# Reshaping an antibody interface with SepF

The target was the cell division protein SepF from Mycoplasmatota: MFGKKRKETKPKTLLTSFDLMQTKTVLSSDELLDLCDVILGGRALLANFERIPVAEANRMLAFLSGAVYALNGQVHQTGPHTFLFAGEKEYLDGTLKQYIEDVK

The starting antibody Fv, numbered sequentially along each chain, was: VH: EVQLQQSGPELVKPGASVKVSCKASGYTFTDYAMYWVKQNHGESLEWIAYIFPDLDVAFYNQKFQGKATVTLDKSSSTAFMHLNSLTSEDSAVYYCARGLFQLQFWGQGTLVTVSA VL: QAVVTQESALTTSPGETVTLTCRSSTGAITEFHAVNWVQEKPDHLFSGLIGVTNKRLPGVPARFSGSLTGDKAVLTITGAQTEDEAIYFCALSGNALRVFGGGTKLTVL

Co-folded model of the target and the binder:
């Protein structure tokens, strides 16, 4: 299977998981459920937590990581205060993986 | 040392096709996307496509859908771009570059000239 | 269609600090645009300087830095040198944009 050319699995949309990714500078923990809805709705979330207290950010990270876990996804830290959250299906086209590698 | 070595210049007639190669060395070929860029006579740059060698999946700028096809050969660490149905508007220098969000290493460019 | 605008040309002198700017017609440039800065030296010699807004790429001299200021991305060359004479492109690769700027020709006299 590995190294075999992929069959015609082109999506209906021309947009990649990275193109559809929701970006957010988080200003309040009141945004938590809206951010969770992004992930559950099948979009990657790239969120920056620099503007809220660390304890509050850690609670939000724990909650959002739980949603990602339920989707068999992955959470990646992409900067000092920036994290990428996505379900398993969002990693399939390779664009999120390449972004994560490029920010290292 | 990372190197991207592109094939030589092409002089072709309208309606013809060309295939540009980009041979990579000095890094693990399957770890990075290969990015393709068009430069119109020393002017603006336009992205064409990128391809992930480990997935063999390519993505295209809508402007180049049907014009460009990118492929690769993992055994030779070489990426390819095929341009079809050439017109004078396709005359440009074409580059490969390693990566997608950090474009550190570029090929030397391939001049394609379409002349009646 | 998004248009990314850069100064067409700038002139500086060796030792001076020069800033190059990059603006998007779609609004403010943020960290989410994953801005690249690329240098073109004579005879189509391209190399990357900055990736993901402000990350100086390996081997790039410390005088090059990338940042966001107001609504724009900025490349700063602190103590320009004669070998810095080149064309500099910014590229946006995020927040639904994938586009190069028109390039800035930097002359160092």
């Amino acid at each position: 299977m590995f190294g075999k050319k992929r069959k015609e699995t082109k999506p209906k949309t021309l947009l990649t998981s990275f193109d559809l990714m929701q970006t957010k500078t988080v200003l309040s923990s009141d945004e938590l459920l809206d951010l969770c809805d992004v992930i559950l709705g099948g979009r990657a979330l790239l969120a920056n937590f620099e503007r809220i207290p660390v304890a509050e950010a850690n609670r939000m990270l724990a909650f959002l990581s739980g949603a990602v876990y339920a989707l068999n996804g992955q959470v990646h830290q992409t900067g000092p205060h920036t994290f990428l959250f996505a379900g398993e299906k969002e990693y399939l086209d390779g664009t999120l993986k390449q972004y994560i590698e490029d920010v290292k | 040392e990372v190197q991207l070595q592109q094939s030589g210049p092409e002089l072709v007639k309208p309606g013809a096709s060309v295939k540009v190669s980009c041979k990579a060395s000095g890094y693990t070929f399957t770890d990075y996307a290969m990015y393709w860029v068009k430069q119109n006579h020393g002017e603006s740059l336009e992205w064409i496509a990128y391809i992930f060698p480990d997935l063999d999946v390519a993505f295209y700028n809508q402007k180049f859908q049907g014009k460009a096809t990118v492929t690769l050969d993992k055994s030779s660490s070489t990426a390819f771009m095929h341009l079809n149905s050439l017109t004078s508007e396709d005359s440009a220098v074409y580059y490969c570059a390693r990566g997608l969000f950090q474009l550190q290493f570029w090929g030397q460019g391939t001049l394609v000239t379409v002349s009646a | 269609q998004a248009v990314v605008t850069q100064e067409s040309a700038l002139t500086t002198s060796p030792g001076e600090t020069v800033t190059l700017t990059c603006r998007s017609s779609t609004g403010a440039i943020t960290e989410f645009h994953a801005v690249n800065w690329v240098q073109e030296k004579p005879d189509h010699l391209f190399s990357g300087l900055i990736g993901v807004t402000n990350k100086r790429l390996p081997g790039v001299p410390a005088r090059f830095s990338g940042s966001l200021t107001g609504d724009k991305a900025v490349l700063t060359i602190t103590g320009a040198q004669t070998e810095d004479e080149a064309i500099y492109f910014c590229a946006l690769s995020g927040n639904a944009l994938r586009v190069f700027g028109g390039g800035t020709k930097l002359t160092v006299l």

All structures and outcomes here were predicted by computation, and none was measured in the lab.

## The VH loops and the third VL loop

The first trial changed VH Asp31 to Tyr and VH Leu100 to Trp. Asp31 had grazed SepF Gln98, while Leu100 lay against that residue and made a backbone hydrogen bond to SepF Asp102. The calculation disfavored the pair. It yielded no reliable binding geometry, so crowding by the two large rings was only a possible explanation.

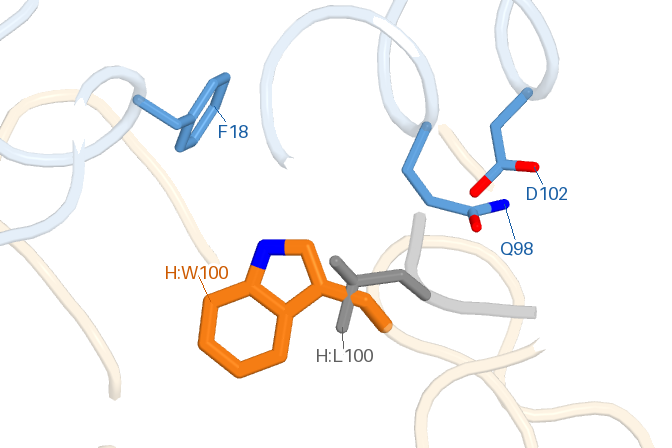
VH Leu100 to Trp, with the old side chain in gray, the new one in orange, and SepF Phe18, Gln98 and Asp102 in blue. Dashes in these pictures mark polar contacts in a single prediction; the description keeps to bonds found in a majority of the models.

Next came VH Leu55 to Val, where the leucine skimmed SepF Arg6, Leu92, Asp93 and Gly94. Predicted affinity was essentially unchanged, and the starting antibody remained the working design. Valine still brushed Leu92 and Asp93, suggesting that leucine's extra reach had contributed little.

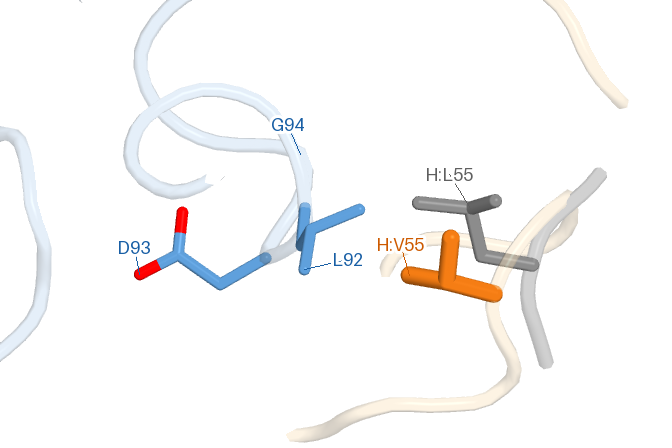
VH Leu55 to Val, beside SepF Leu92, Asp93 and Gly94.

VL Ser93 to Gly removed a side chain at a position in faint contact with SepF Phe18. Predicted affinity was lower, and the antibody could not be placed with confidence. Serine may have helped shape its loop in a way that flexible glycine could not.

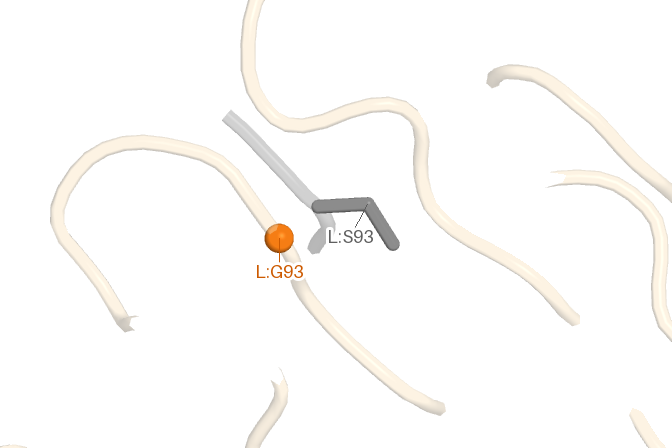
VL Ser93 to Gly, with no SepF residue near enough to be drawn.

## Along the C-terminal helix of SepF

The fourth trial combined VH Asp54 to Glu with VH Gln102 to Lys. Asp54 had formed a salt bridge with SepF Lys97, and Gln102 rested against SepF Asp102, hydrogen bonding to its backbone. The calculation strongly favored the pair, which became the working design.

Glu54 kept the salt bridge, while Lys102 kept the glutamine's contacts and added a hydrogen bond from its own backbone to SepF Asp102. Elsewhere, VL Val52 met that aspartate and VL Arg98 paired with SepF Asp19, although VH Phe52 lost contact with SepF Gln98. A longer acid may have reached Lys97 more comfortably, or a positive charge may have suited the surroundings of Asp102; the trial did not separate the two.

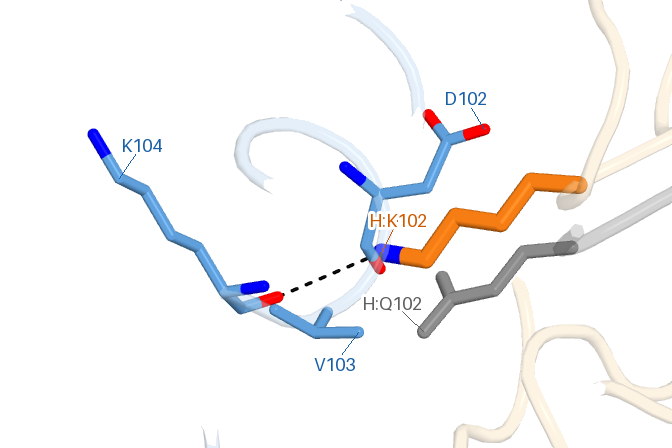
VH Gln102 to Lys, beside SepF Asp102, Val103 and Lys104.

VH Tyr32 to Lys replaced a ring that only grazed SepF Gln98. Predicted affinity was much higher, and the change was kept. Lysine made light contact with SepF Gln98 and Asp102, hardly enough to explain so large an effect. Removing an awkward ring may have mattered, perhaps helped by a positive charge near an acidic stretch of helix.

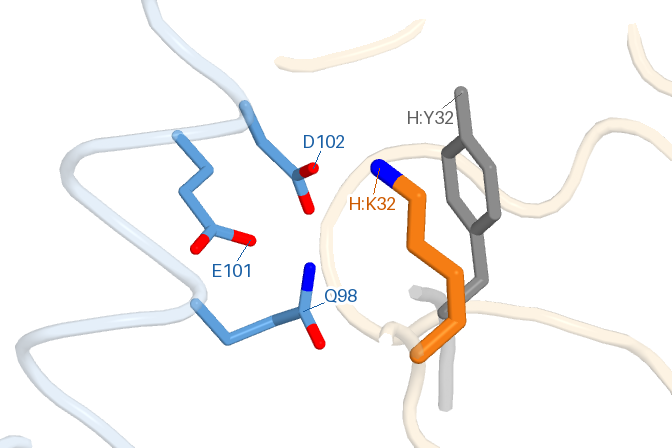
VH Tyr32 to Lys, near SepF Gln98, Glu101 and Asp102.

## Around SepF Phe18, Asp19 and Asn48

VL Arg98, by now only loosely touching SepF Asp19, was changed to Lys. This was disfavored by the calculation. Lysine kept both the charge and the marginal contact, but VL Phe32 lost its packing against SepF Asn48. Arginine's broad, hydrogen-bonding tip may have helped organize the nearby loops.

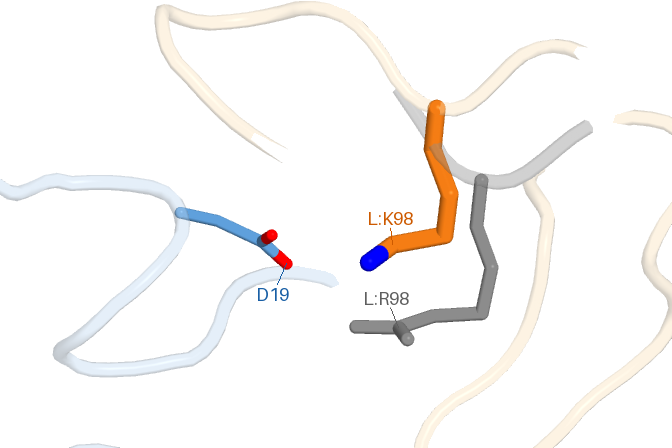
VL Arg98 to Lys, near SepF Asp19.

The seventh trial changed VL Glu31 to Ile, replacing a hydrogen-bond partner of Asn48 on a SepF strand. Predicted affinity came out higher, so Ile31 joined the working design. It packed against the same asparagine. A plausible reason was that a nonpolar side chain could cover this spot without the cost of stripping water from a charge.

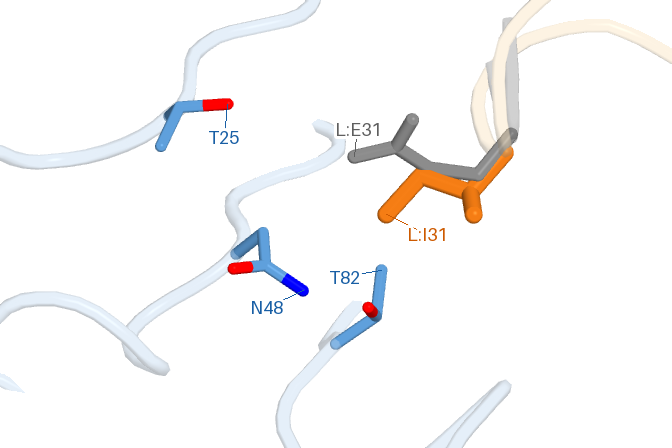
VL Glu31 to Ile, among SepF Thr25, Asn48 and Thr82.

VH Leu55 to Val was then paired with VL Ala96 to Lys. Leu55 now lay against SepF Asp93, and Ala96 just reached SepF Asp19. The calculation disfavored the combination. Both new side chains made only glancing contacts, although VL Asn95 gained a hydrogen bond to SepF Thr23. Since valine alone had been neutral earlier, suspicion fell on the lysine, which formed no salt bridge with Asp19.

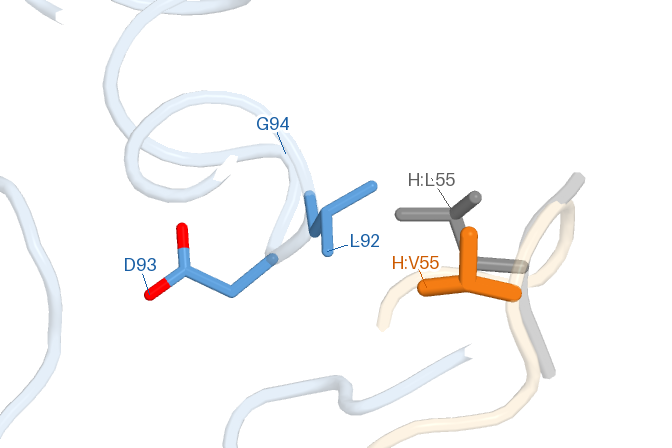
VH Leu55 to Val, alongside SepF Leu92, Asp93 and Gly94.

VL Ser93 to Thr added a methyl group to the residue skimming SepF Phe18. Predicted affinity was much lower. The local contact stayed faint and VL gained polar links to SepF Thr23 and Asp19, but VH lost its salt bridge to SepF Lys97 and backbone hydrogen bonds to Gln98 and Asp102. With glycine also disfavored, serine seemed to support the fit of the wider interface.

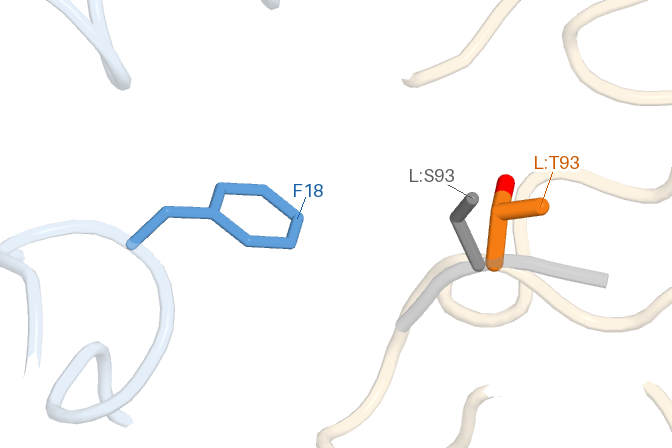
VL Ser93 to Thr, near SepF Phe18.

## The aromatic contacts and their neighbors

The tenth trial changed VH Phe101 to Leu and VL Val52 to Glu. Phe101 had nestled among SepF Phe18, Gln98, Tyr99 and Asp102, while Val52 lay against SepF Asp102 and Val103. The pair was strongly disfavored by the calculation, and no dependable model of the complex emerged. Lost aromatic packing, an acid placed beside Asp102, or both could have been responsible.

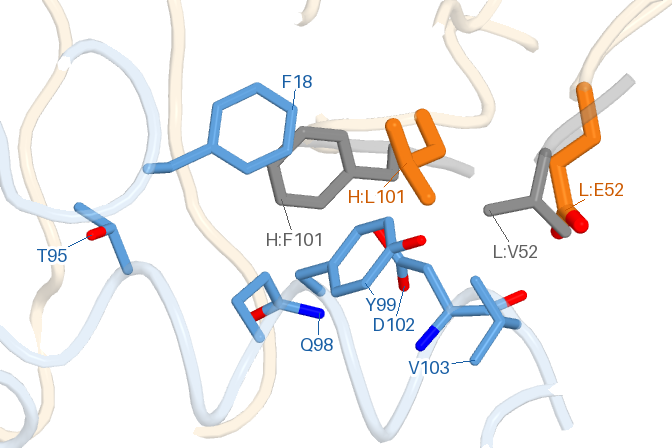
VH Phe101 to Leu and VL Val52 to Glu, with SepF Phe18, Gln98, Tyr99, Asp102 and Val103.

VH Leu55 to Arg and VL Phe32 to Lys followed. The leucine had contacted SepF Asp93, and the phenylalanine covered SepF strand residues Thr23, Lys24, Leu46 and Asn48. Predicted affinity was far lower. The antibody shifted, with Arg55 and Lys32 hydrogen bonding to the SepF backbone at Leu92 and Met21, respectively. Of the ring's four partners, lysine kept only Thr23, and it sat near the positive SepF Arg43. Lost packing and repulsion were plausible costs, though Arg55 may have contributed too.

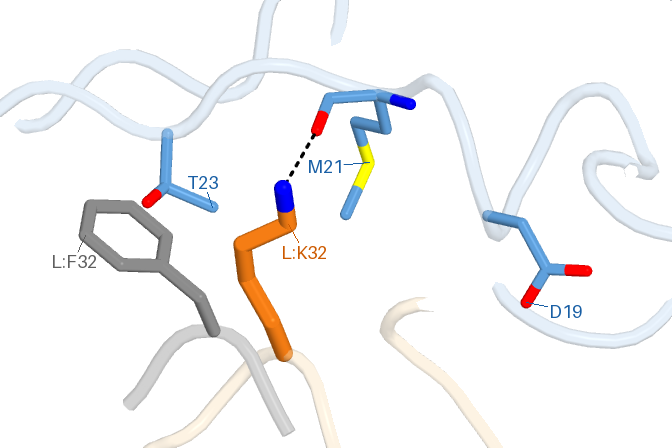
VL Phe32 to Lys, with the old antibody overlaid on the new pose near SepF Asp19, Met21 and Thr23.

The twelfth trial changed VH Lys32 to Ser and VH Lys102 to Gln. Lys32 had brushed SepF Gln98, Glu101 and Asp102, while Lys102 packed and hydrogen bonded against that aspartate. Predicted affinity held about level, and the working design kept both lysines. Serine grazed Gln98, and glutamine reproduced the contacts of Lys102. Neither charge appeared essential, hinting that the earlier gains owed more to VH Glu54 and the removal of VH Tyr32.

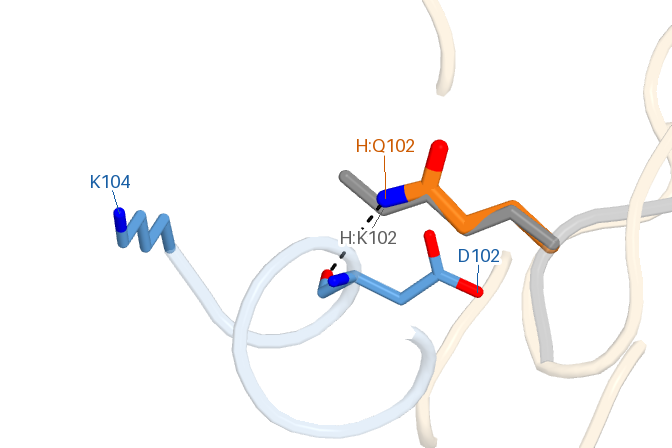
VH Lys102 to Gln, beside SepF Asp102 and Lys104.

Next, VH Phe101 to Trp accompanied VL Ala96 to Met. Phe101 sat between SepF Phe18 and the C-terminal helix, and Ala96 scarcely reached SepF Asp19. The calculation strongly disfavored this pair. Tryptophan added a contact with SepF Thr95 and methionine lay against SepF Leu15 and Asp19, but VH Lys102 lost a backbone hydrogen bond to SepF Asp102. Extra bulk at either site may have disturbed the fit along the helix.

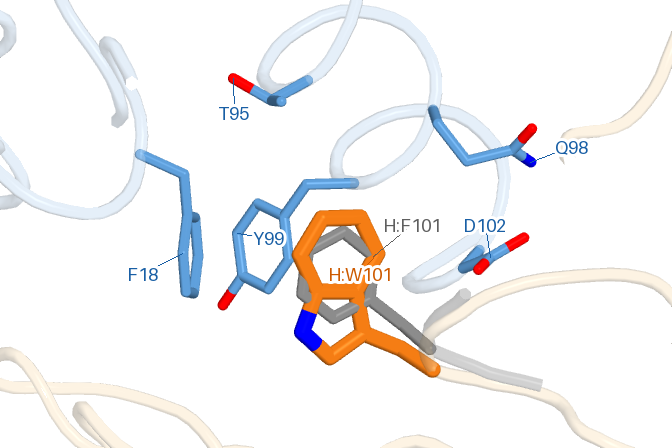
VH Phe101 to Trp, among SepF Phe18, Thr95, Gln98, Tyr99 and Asp102.

The fourteenth trial changed VH Lys32 to Tyr at the fringe of the SepF helix, and VL Phe32 to Tyr over SepF Thr23, Lys24, Leu46 and Asn48. The result was a much lower predicted affinity. The VL tyrosine kept the packing and added hydrogen bonds to SepF Lys24 and Thr25, while the VH tyrosine merely grazed SepF Gln98. Reversing the earlier VH gain was the likelier cause, leaving the VL change's own effect unresolved.

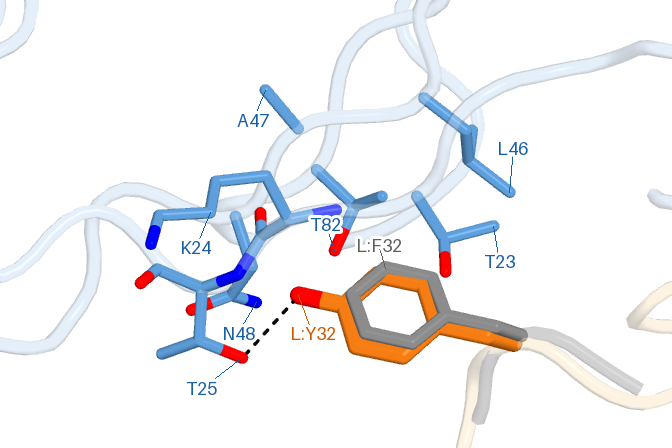
VL Phe32 to Tyr, over SepF Thr23, Lys24, Thr25, Leu46 and Asn48.

## From SepF Gly94 to the chain's end

VH Phe52 to Ile was tried together with VH Leu55 to Val. Phe52 had covered SepF Gly94, Thr95 and Gln98, with Leu55 against SepF Asp93. The calculation favored the pair, and both changes entered the working design.

Isoleucine kept the ring's partners, while valine only brushed SepF Leu92 and Asp93. Nearby, the VH Asp31 backbone hydrogen bonded to SepF Gln98, VH Lys32 formed a salt bridge with SepF Asp102, and VH Glu54 packed against SepF Lys97. The smaller side chains may together have let VH settle closer to the helix.

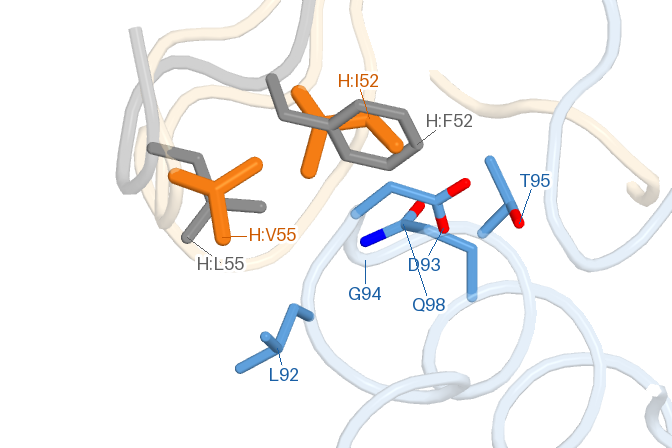
VH Phe52 to Ile and VH Leu55 to Val, beside SepF Leu92, Asp93, Gly94, Thr95 and Gln98.

The sixteenth trial changed VH Phe101 to Ser and VL Ala34 to Arg. Phe101 still lay among SepF Phe18, Gln98, Tyr99 and Asp102, and Ala34 just reached Tyr99. Predicted affinity was much lower. Serine retained only the Asp102 contacts, and VH Lys32 lost its salt bridge. Arginine reached Phe18 and Tyr99, but apparently could not substitute for the missing ring, or brought a cost of its own.

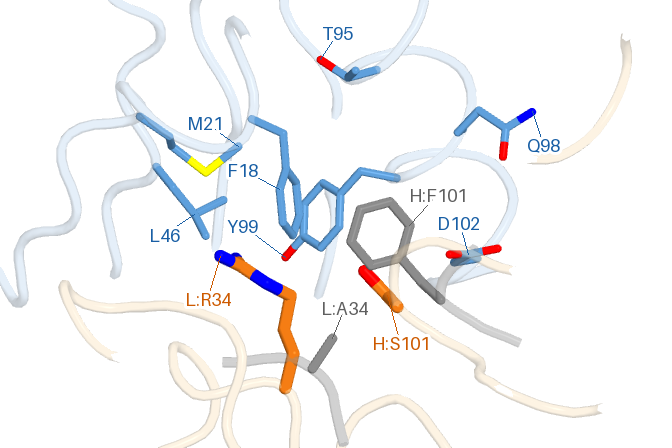
VH Phe101 to Ser and VL Ala34 to Arg, with SepF Phe18, Gln98, Tyr99 and Asp102.

Then came VH Ile52 to Phe and VL Ile31 to Asp. The first isoleucine had contacted SepF Gly94, Thr95 and Gln98, and the second SepF Asn48. Together they were strongly disfavored by the calculation. Phenylalanine lost Gln98, aspartate made only faint contacts, and the three helix contacts gained in the fifteenth trial disappeared. Both changes restored chemistry whose removal had accompanied a gain, so both may have hurt.

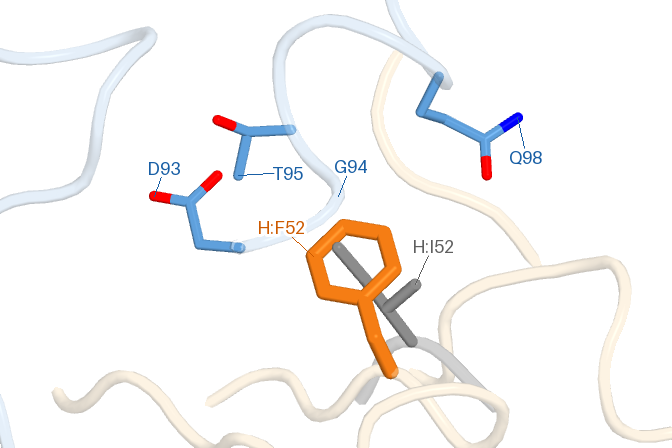
VH Ile52 to Phe, near SepF Asp93, Gly94, Thr95 and Gln98.

VL Lys55 to Arg altered a residue in light contact with SepF Val103 and Lys104. Predicted affinity stayed about the same, and the change was not kept. Arginine hydrogen bonded to the backbone of both residues, but bonds to a possibly mobile chain end may have been worth little.

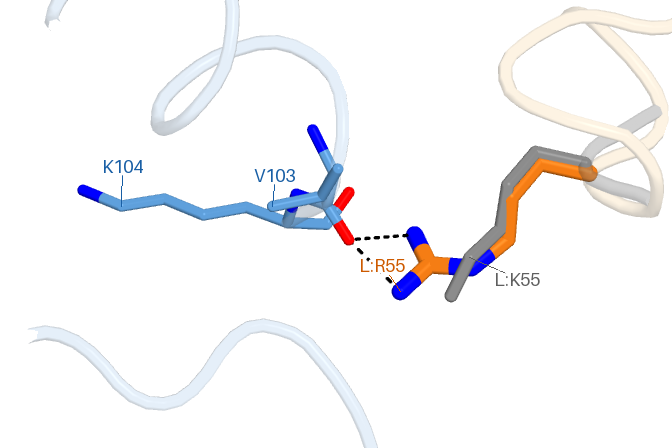
VL Lys55 to Arg, beside SepF Val103 and Lys104.

## The whole interface

The best design was the one from the fifteenth trial, with a much higher predicted affinity than the start. It carried Tyr32 to Lys, Phe52 to Ile, Asp54 to Glu, Leu55 to Val and Gln102 to Lys in VH, plus Glu31 to Ile in VL.

Its sequence was: VH: EVQLQQSGPELVKPGASVKVSCKASGYTFTDKAMYWVKQNHGESLEWIAYIIPEVDVAFYNQKFQGKATVTLDKSSSTAFMHLNSLTSEDSAVYYCARGLFKLQFWGQGTLVTVSA VL: QAVVTQESALTTSPGETVTLTCRSSTGAITIFHAVNWVQEKPDHLFSGLIGVTNKRLPGVPARFSGSLTGDKAVLTITGAQTEDEAIYFCALSGNALRVFGGGTKLTVL

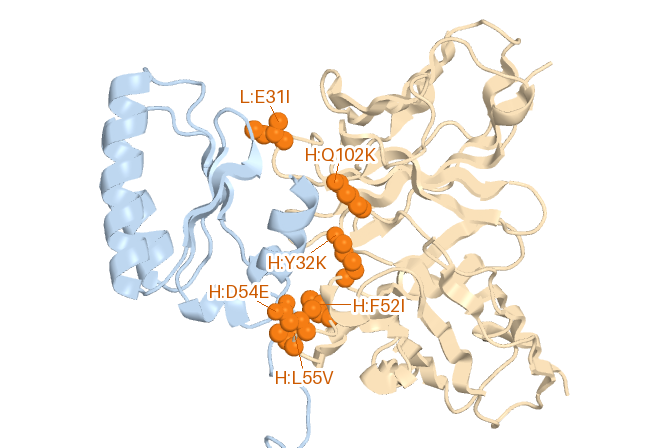
The final complex, with SepF in pale blue, the antibody in pale orange and the changed side chains as orange spheres.

The predictions favored a close fit along SepF's C-terminal helix. That meant phenylalanine at VH 101 against SepF Phe18 and Tyr99, compact nonpolar side chains at VH 52 and 55, glutamate at VH 54 for SepF Lys97, and backbone hydrogen bonds to SepF Gln98 and Asp102. Lysines suited VH 32 and 102, though serine and glutamine together did about as well. Over the SepF strands, the preferred surface was nonpolar, with isoleucine at VL 31 and phenylalanine at VL 32. VL Ser93 and Arg98 were best left alone despite their sparse contacts.

The calculations argued against tyrosine at VH 32 and an acid at VL 31. On the less certain evidence of paired changes, they also discouraged resizing VH Phe101, enlarging VL Ala96, or placing charges at VL 32, 34 or 52. Extra contacts elsewhere did not raise predicted affinity when bonds to the helix were lost.